# Side-chain preferences of a nanobody against an HTH cro/C1-type protein

The target was an HTH cro/C1-type domain-containing protein, or possibly one domain of it: MSKKTIKVSELPTFDPARYLRDDKDIAAYLTQVIEDGDFSELAQALGVAARARGMTQIAETTGIGRESLYKALRAGASPRFDTIAKVCKALGVRLVVQAKHPA

The starting binder was a 119-residue nanobody (VHH): QVQLVESGGGLVQPGGSLRLSCAASGRTFELTVINWVRQPPGKGLEWVSGILNLKGTTTYADSVEGRFTIIRDNDKKMVYLQMTSLKTEDTAVYYCARTELNSLDFDYEGQGTQVTVSS

Predicted structure:
């Protein structure tokens, strides 16, 4: 049988945020997005994680207005790194840098 | 030889129960989700339920929540969909599908298993 593929956009009831129940889930999710090497998707991924916690709660903790958070964390956005860092802190996760193995 | 193979469909009356099975061999990762997706007659595909490999977190479409339960058996490499309180609108071909949580795509390989709910 041949393999078939369905785009997530064709299944709008699927929402990744529903799988992110605690800080460890969020950390694993964000780490995988970063490791896939596409930083352009990081803003959207932070938006998924923020929705999992509650956007109002994240806005309160970061001091960023709710509308500003939605804008900063949508697909294709380029938020400042201090925005990324504040959101990560509010999500209960820490950004770390690890050495890659030498080639 | 990595496959998602569905079974367990059948004809049931409204209010009845069925359990679907998905044999899921192959490599999985922490963010792998095994999903049930269905195609009602003459309609497009509809996501039903998923289970995340990491911690076994389960999710359900609103239309099935409270009636369907997704269950994983890691020893047998099986995922089940326990369906109860079946309705005629649950009639569909059910597919087992795999995705990574950060992916834009679901993949499925089986022929599906037919569930028909009719009085």
């Amino acid at each position: 049988m041949s393999k078939k593929t369905i785009k997530v956009s064709e299944l709008p009831t699927f929402d990744p945020a529903r799988y992110l129940r605690d800080d460890k889930d969020i950390a694993a999710y964000l780490t995988q997005v970063i490791e896939d090497g596409d930083f352009s998707e990081l803003a959207q991924a932070l938006g998924v994680a923020a929705r999992a916690r509650g956007m109002t709660q994240i806005a309160e903790t970061t001091g960023i207005g709710r509308e500003s958070l939605y804008k900063a964390l949508r697909a294709g956005a380029s938020p400042r790194f201090d925005t990324i860092a504040k959101v990560c802190k509010a999500l209960g996760v820490r950004l770390v840098v690890q050495a890659k193995h030498p080639a | 030889q990595v496959q998602l193979v569905e079974s367990g469909g059948g004809l049931v009356q409204p209010g009845g129960s069925l359990r679907l099975s998905c044999a899921a061999s192959g490599r999985t990762f922490e963010l792998t989700v095994i999903n049930w997706v269905r195609q009602p007659p003459g309609k497009g595909l509809e996501w039903v339920s998923g289970i995340l490999n990491l911690k076994g977190t389960t999710t359900y479409a609103d239309s099935v929540e409270g009636r369907f339960t997704i269950i994983r058996d890691n020893d047998k490499k099986m995922v089940y969909l326990q369906m109860t309180s079946l309705k005629t609108e649950d009639t569909a071909v059910y597919y087992c599908a795999r995705t990574e949580l950060n992916s834009l795509d679901f993949d499925y390989e089986g022929q599906g298993t037919q569930v028909t709910v009719s009085s």

Residues are numbered sequentially along each chain, not by an antibody scheme. Nothing here was measured experimentally; all structures and effects on binding are computational predictions.

The site had two main parts. Near the target's N-terminus, Lys4, Ile6 and Val8 formed backbone hydrogen bonds with nanobody Tyr108, Phe106 and Leu104, beside a hydrophobic patch that included target Leu11 and Phe14. Further along, a largely helical target surface presented Tyr19 and Tyr29 among charged residues such as Arg18, Arg21 and Asp25. Each mutant was compared with the parent sequence, meaning the best design up to that point.

## 1. L31Q

The L31Q mutant was expected to be a weaker binder than the starting sequence and was dropped. Leu31 had rested against target Tyr29 and Gln32, whereas the glutamine could not be placed reliably. A polar amide may be a poorer partner for the tyrosine ring, although the uncertain geometry limits that reading.

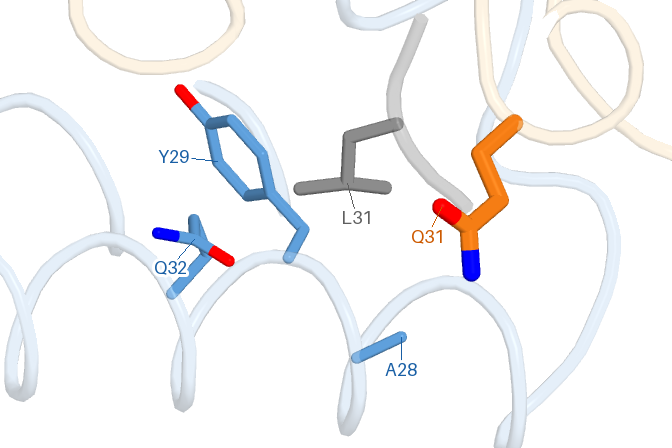
L31Q laid onto the earlier design's pose, with the old side chain in gray, the new one in orange and target Ala28, Tyr29 and Gln32 in blue. Here and below, any dashes link polar atoms that lie close in one sampled model; the text follows the consensus of the predictions, so the two can differ.

## 2. T59N

T59N left predicted binding about the same, so threonine stayed. Both side chains lay against target Arg18 and Tyr19. Asparagine gave up the hydrogen bond to Tyr19 and bonded instead to target Arg21 and the Arg18 backbone, while nanobody Leu104 reached target Pro16. This looked like an even exchange of polar partners.

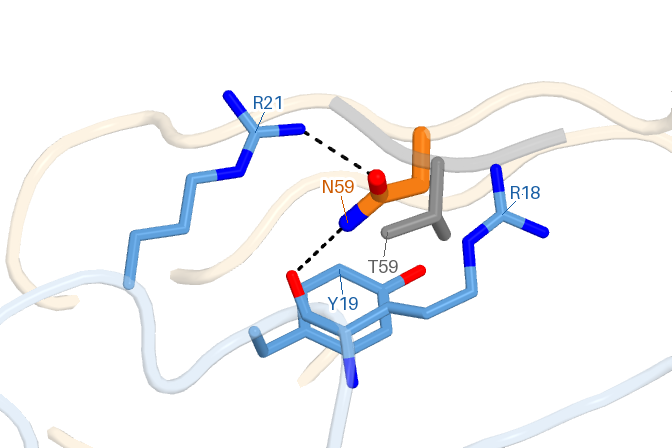
T59N beside target Arg18, Tyr19 and Arg21.

## 3. F106I

The F106I mutation was computed to be roughly neutral and was not kept. Phe106 had nestled among target Ile6, Val8, Leu11 and Phe14. Isoleucine preserved the backbone hydrogen bond to Ile6 and the packing against Val8 and Phe14, and nanobody Thr99 also met Phe14. A smaller hydrophobic residue apparently covered enough of the patch.

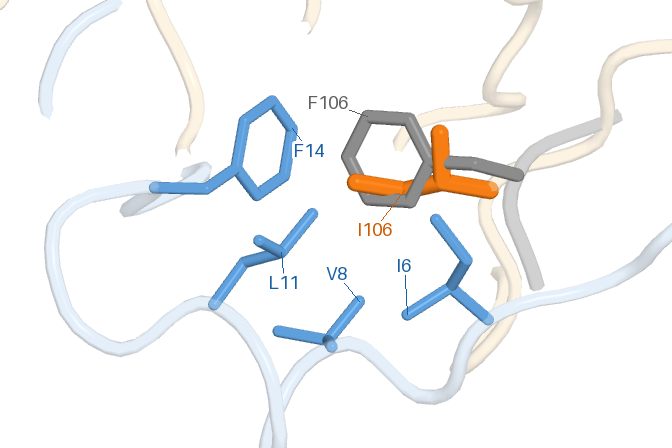
F106I among target Ile6, Val8, Leu11 and Phe14.

## 4. L104D

L104D was predicted to stabilize the complex, and this mutant became the parent sequence. Leucine and aspartate made the same backbone hydrogen bond with target Val8. Nanobody Thr99 gained contact with target Phe14, but that had also happened in the neutral F106I mutant, so the contacts offered no clear explanation. A negative charge near target Lys7 was a plausible contributor.

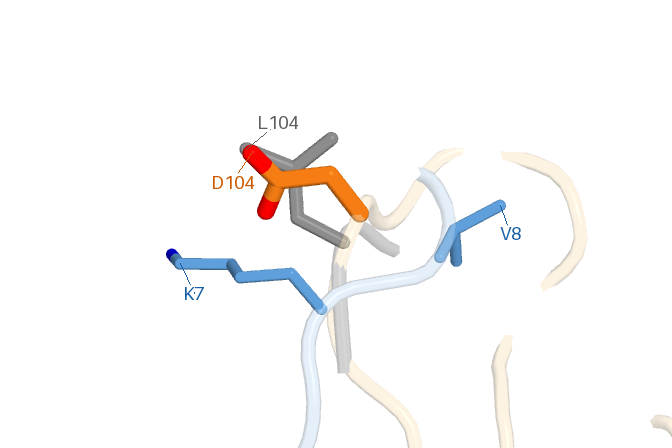
L104D next to target Lys7 and Val8.

## 5. K55R

With K55R, the nanobody was expected to be a stronger binder, and the mutation was carried forward alongside L104D. Lysine had formed salt bridges with target Asp22 and Asp25. Arginine retained only the bridge to Asp25, but lay along target Lys24, Asp25 and Ala28, and nanobody Leu54 also met Ala28. The added packing presumably outweighed both the lost bridge and the nearby positive charge of target Arg21.

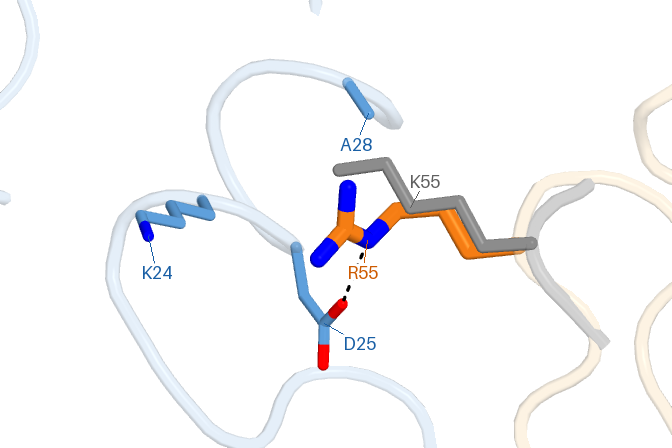
K55R with target Lys24, Asp25 and Ala28, the old binder laid onto the new pose.

## 6. V33E

V33E was computed to be strongly unfavorable and was discarded. Val33 had packed against target Tyr19, and no dependable position emerged for the glutamate. The cost of stripping water from a carboxylate beside an aromatic ring was a possible cause.

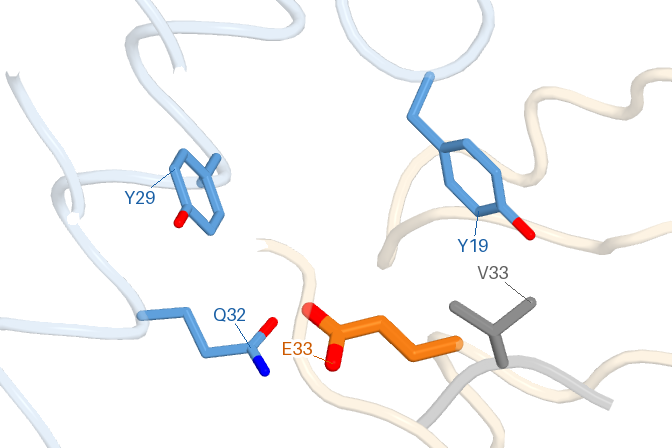
V33E near target Tyr19, Tyr29 and Gln32.

## 7. D105E

Predicted binding hardly changed with D105E, and the parent sequence kept aspartate. Either acid formed a salt bridge with target Lys7. The longer glutamate shifted its packing from target Thr5 to Lys7, and nanobody Asp107 lost its hydrogen bond to Thr5. With the charge pair intact, these adjustments seemed to matter little.

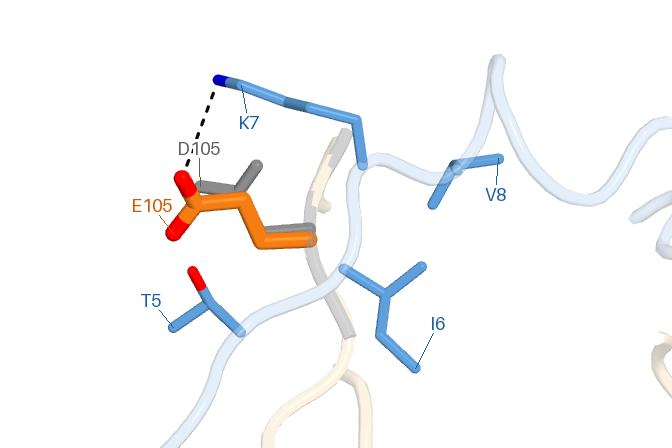
D105E alongside target Thr5, Ile6, Lys7 and Val8.

## 8. F106W

F106W was predicted to destabilize the complex greatly and was set aside. Of the target residues that phenylalanine had touched, tryptophan kept only Leu11, and the backbone hydrogen bond to target Ile6 disappeared. Nanobody Trp47 moved its contacts from target Thr13 and Phe14 to Pro12, and nanobody Tyr60 lost its bond to target Arg18. The indole was probably too bulky for this space, and new contacts from nanobody Val33 and Leu101 to Phe14 did not make up for it.

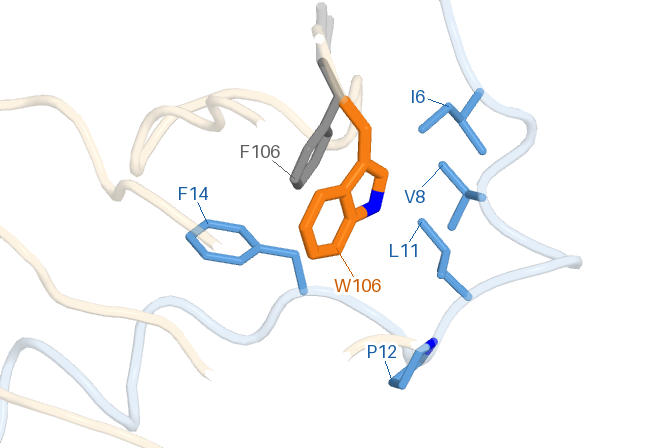
F106W among target Ile6, Val8, Leu11, Pro12 and Phe14.

## 9. F106Y

The F106Y mutant was expected to be a much weaker binder, so phenylalanine remained. Tyrosine held the backbone bond to target Ile6 and added a hydrogen bond to the backbone of target Pro12. However, it lost target Val8 and Phe14, and nanobody Trp47 also parted from Phe14. Accommodating the hydroxyl may have drawn the ring away from the residues that both phenylalanine and isoleucine had reached.

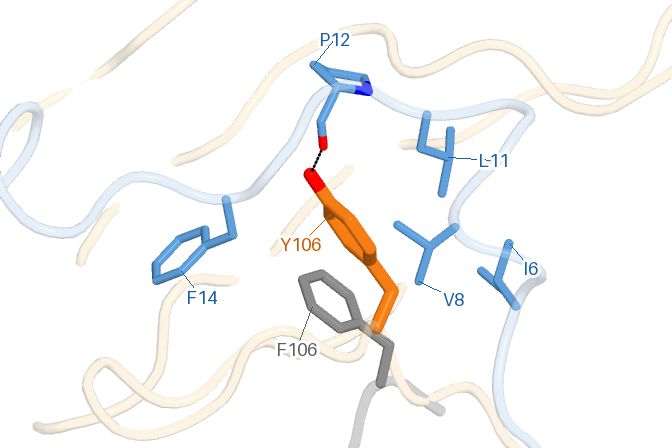
F106Y with target Ile6, Val8, Leu11, Pro12 and Phe14.

## 10. R55Y

R55Y was computed to be highly unfavorable and was not retained. The ring still lay against target Asp25 and Ala28, but could not replace arginine's salt bridge to Asp25. Nanobody Leu54 also lost target Tyr29, and nanobody Tyr108 lost target Ile6. Packing without a positive charge appeared insufficient at position 55.

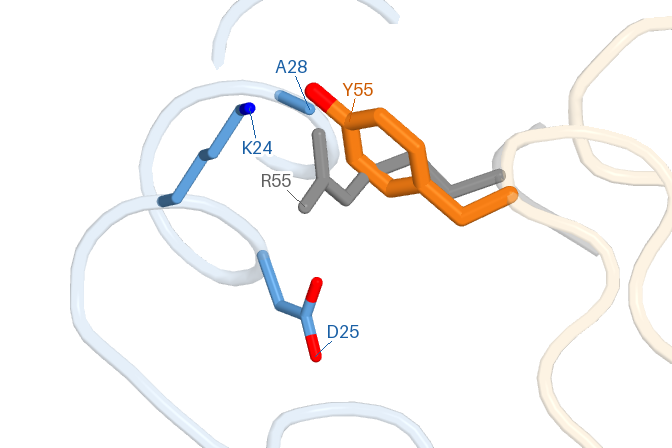
R55Y beside target Lys24, Asp25 and Ala28.

## 11. R55H

The R55H mutation was predicted to destabilize the complex, leaving arginine in the parent sequence. Histidine touched target Arg21 and hydrogen-bonded to target Asp25, but this shorter, mostly neutral residue made no salt bridge. Nanobody Leu54 lost target Ala28 and Tyr29, and nanobody Glu30 lost target Gln32. A hydrogen bond gained between nanobody Asn102 and target Asp36 evidently did not compensate.

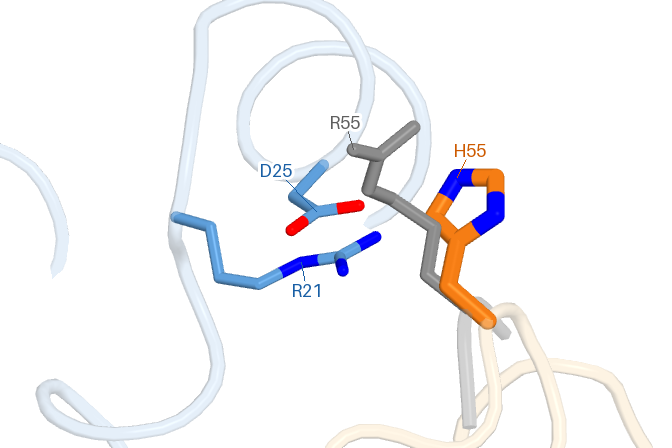
R55H with target Arg21 and Asp25, the old binder laid onto the new pose.

## 12. L31T, T57E and F106M

Combining L31T, T57E and F106M gave a mutant expected to be a far weaker binder, and none was kept. Thr31 preserved the contacts with target Tyr29 and Gln32. Glu57 stayed on target Tyr19 but lost Arg21 and brought its negative charge close to target Asp25. Met106 retained the backbone bond and touched target Leu11 and Phe14, but no longer packed against Ile6 or Val8. Repulsion and poorer packing were both plausible, though no mutation was tested alone.

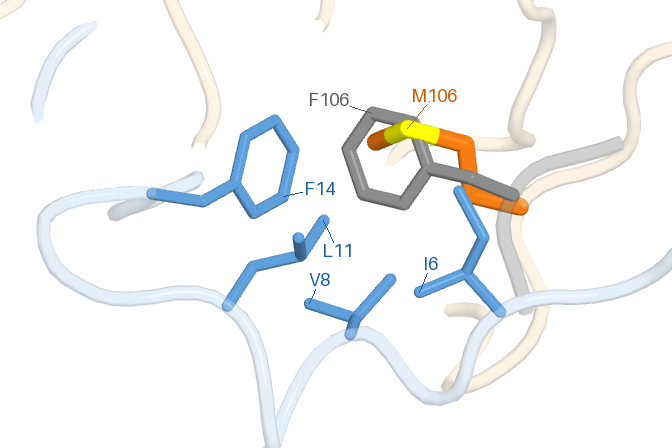
F106M among target Ile6, Val8, Leu11 and Phe14.

## 13. L31Y

L31Y was predicted to destabilize the complex severely, and leucine stayed. Tyrosine kept target Tyr29 and Gln32 and extended to target Val33. Other contacts appeared too, including a salt bridge from nanobody Arg55 to target Asp22. These gains did not explain the result, a reminder that a more extensive interface need not be a more favorable one.

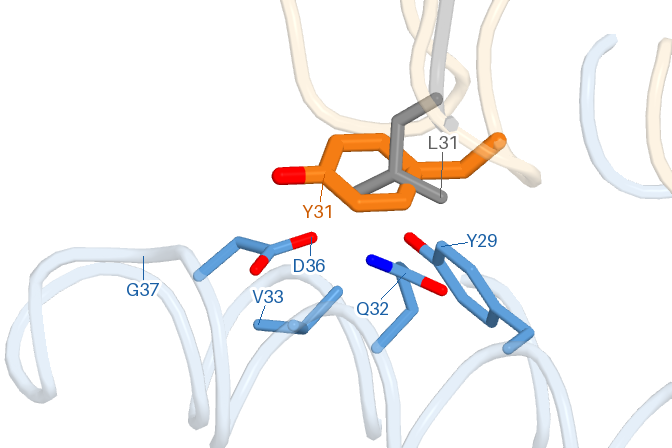
L31Y near target Tyr29, Gln32, Val33, Asp36 and Gly37.

## 14. T28I, T57V and D105E

Together, T28I, T57V and D105E were computed to be favorable, and all three entered the parent sequence. Nanobody position 28 had no persistent target contact before or after. Val57 packed against target Tyr19 and Arg21 as threonine had, without the hydrogen bond to Arg21. Glu105 kept the salt bridge to target Lys7, while nanobody Asp107 again lost its bond to target Thr5.

D105E alone had been neutral, which pointed toward the other mutations or the combination. A methyl in place of a hydroxyl might suit the Tyr19 ring, but the effect of T57V was not isolated.

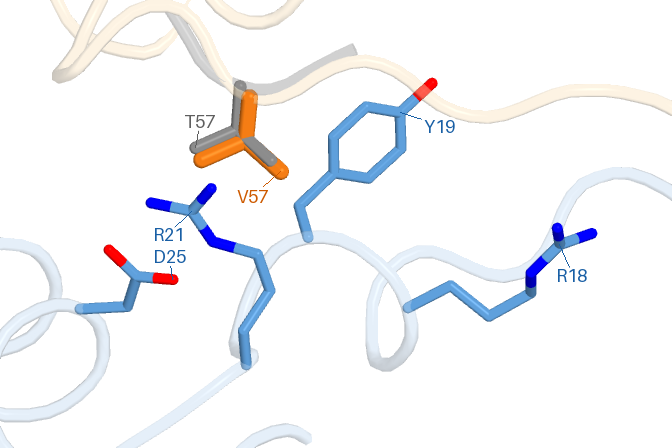
T57V beside target Arg18, Tyr19, Arg21 and Asp25.

## 15. V33L

The V33L mutant was expected to be a weaker binder than the new parent sequence and was dropped. Leucine reached target Phe14 as well as Tyr19, but nanobody Thr99 lost its own contact with Phe14. The larger side chain may have crowded its neighbors, suggesting that size mattered here as well as hydrophobicity.

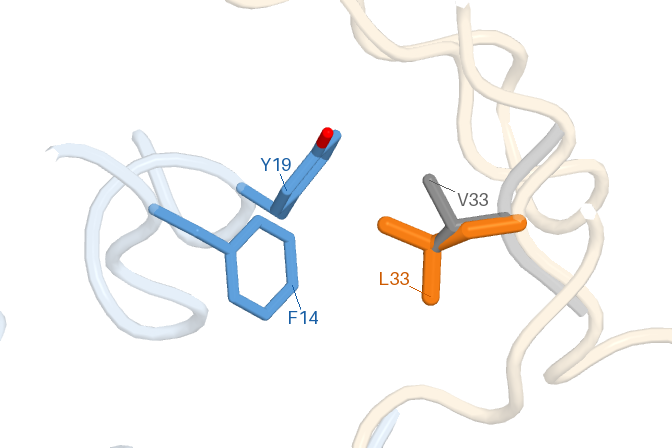
V33L with target Phe14 and Tyr19.

## 16. D107Q

D107Q had essentially no effect on the predicted stability of the complex and was not adopted. Aspartate had rested against target Lys3, whereas glutamine only grazed target Lys4 and Thr5. In this parent sequence Asp107 already lacked its original salt bridge and hydrogen bond, so there was probably little to lose.

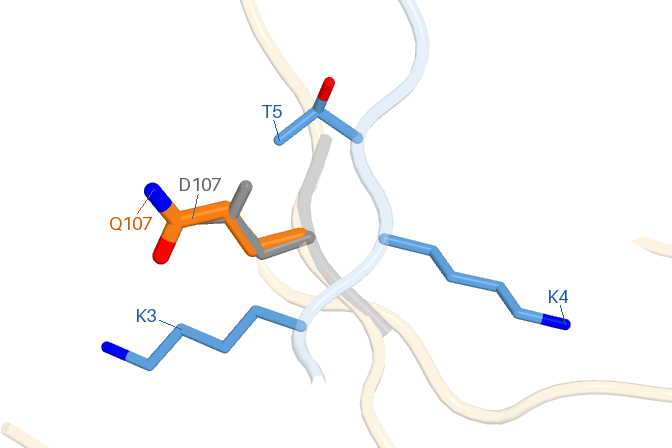
D107Q alongside target Lys3, Lys4 and Thr5.

## 17. L54D

The L54D mutation was computed to be very unfavorable and was rejected. Leucine had covered target Ala28 and Tyr29, while aspartate made no lasting contact with the target. Losing that nonpolar packing probably cost more than was recovered by a new hydrogen bond from nanobody Asn102 to target Glu41.

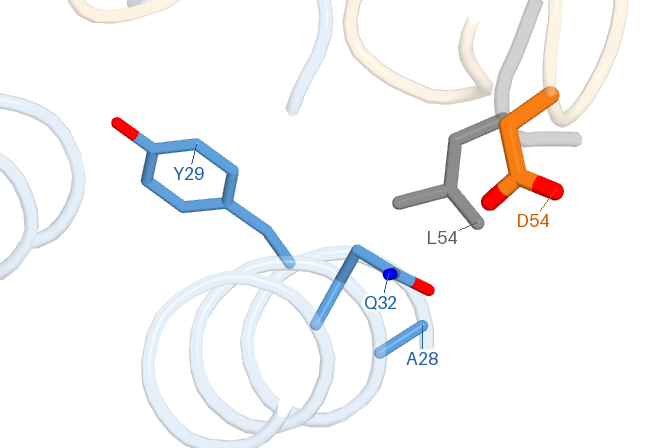
L54D near target Ala28, Tyr29 and Gln32.

## 18. R55G, N102Y and E105T

R55G, N102Y and E105T were jointly predicted to destabilize the complex greatly, so the parent sequence stood. Gly55 gave up the packing and salt bridge at target Asp25, and Thr105 merely brushed the target strand, with no bridge to Lys7. Tyr102 exchanged asparagine's hydrogen bonds with target Tyr29 and Gln44 for packing against target Pro16, Val48 and Arg51. The lost charge pairs offered a reasonable explanation, but the individual effects could not be separated.

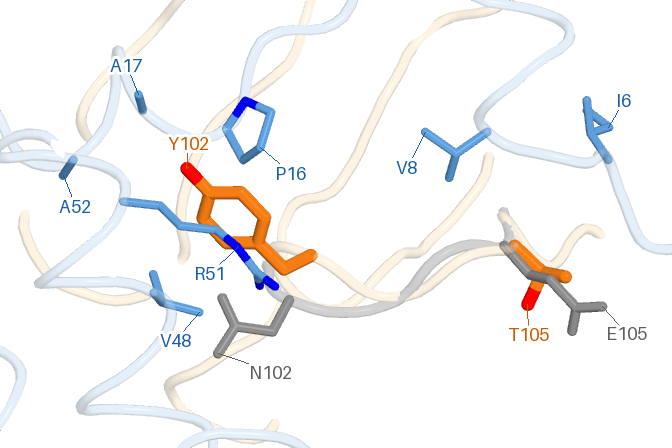
N102Y and E105T with target residues including Ile6, Val8, Pro16, Val48 and Arg51, the old binder laid onto the new pose.

## 19. R55Y

Made again in the updated parent sequence, the R55Y mutant was expected to be a weaker binder and was not kept. Tyrosine packed against target Asp25 and Ala28 and this time hydrogen-bonded to the backbone of target Tyr19. Nanobody Asn102 switched its hydrogen bond from target Tyr29 to Glu41, and nanobody Asp107 regained its bond to target Thr5. In both backgrounds the Asp25 salt bridge vanished and nanobody Leu54 left Tyr29, making those losses the likeliest causes.

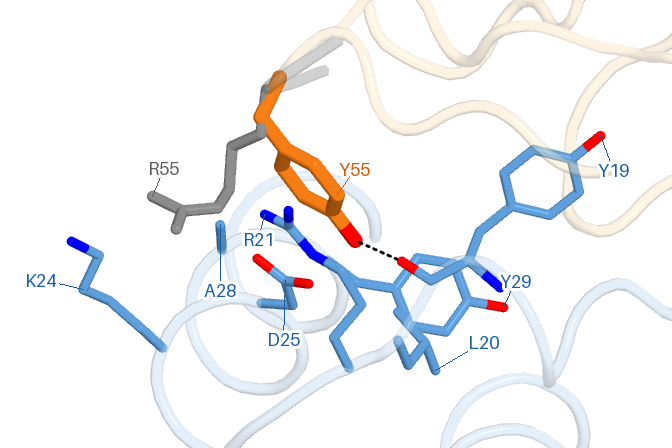
R55Y among target residues including Tyr19, Arg21, Lys24, Asp25, Ala28 and Tyr29.

## The final sequence

The best design overall was mutant 14: QVQLVESGGGLVQPGGSLRLSCAASGRIFELTVINWVRQPPGKGLEWVSGILNLRGVTTYADSVEGRFTIIRDNDKKMVYLQMTSLKTEDTAVYYCARTELNSDEFDYEGQGTQVTVSS

It carried T28I, K55R, T57V, L104D and D105E and was expected to be a much stronger binder than the starting nanobody. In its confidently predicted interface, both Asp104 and Glu105 formed salt bridges with target Lys7, consistent with an electrostatic benefit from L104D.

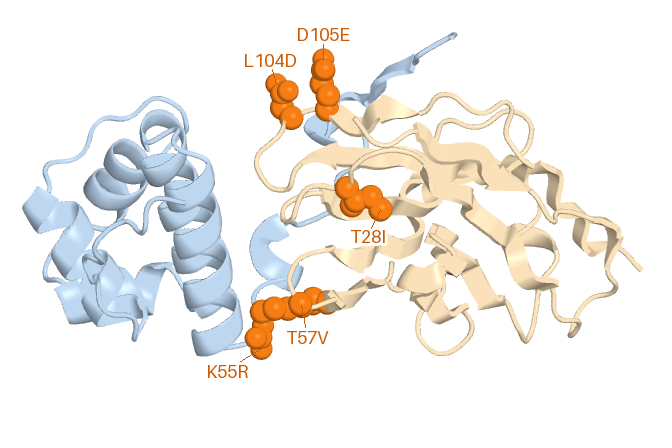
The whole final complex, with the target in pale blue, the binder in pale orange and the side chains that differ from the start as orange spheres.

## What this target wants from a binder

Along the target's N-terminal segment, the predictions favored a binder with backbone pairing through positions 104, 106 and 108, and acidic side chains at 104 and 105 near target Lys7. Binder position 106 was best served by a hydrophobic residue reaching target Val8 and Phe14. Phenylalanine and isoleucine both suited it, whereas tryptophan and tyrosine were heavily penalized.

On the helical surface, the predictions favored modest aliphatic side chains on the binder: Leu31 and Leu54 against target Tyr29, and Val33 against target Tyr19. Binder Val57 fitted this pattern, though it was tested only in combination. Arginine was preferred at binder position 55, where it combined packing with a salt bridge to target Asp25. Binder positions 59 and 107 each tolerated a polar replacement.

The changes to avoid in the binder, according to the predictions, were acids at 33 or 54, glutamine or tyrosine at 31, extra bulk at 33 or 106, and loss of the positive charge at 55.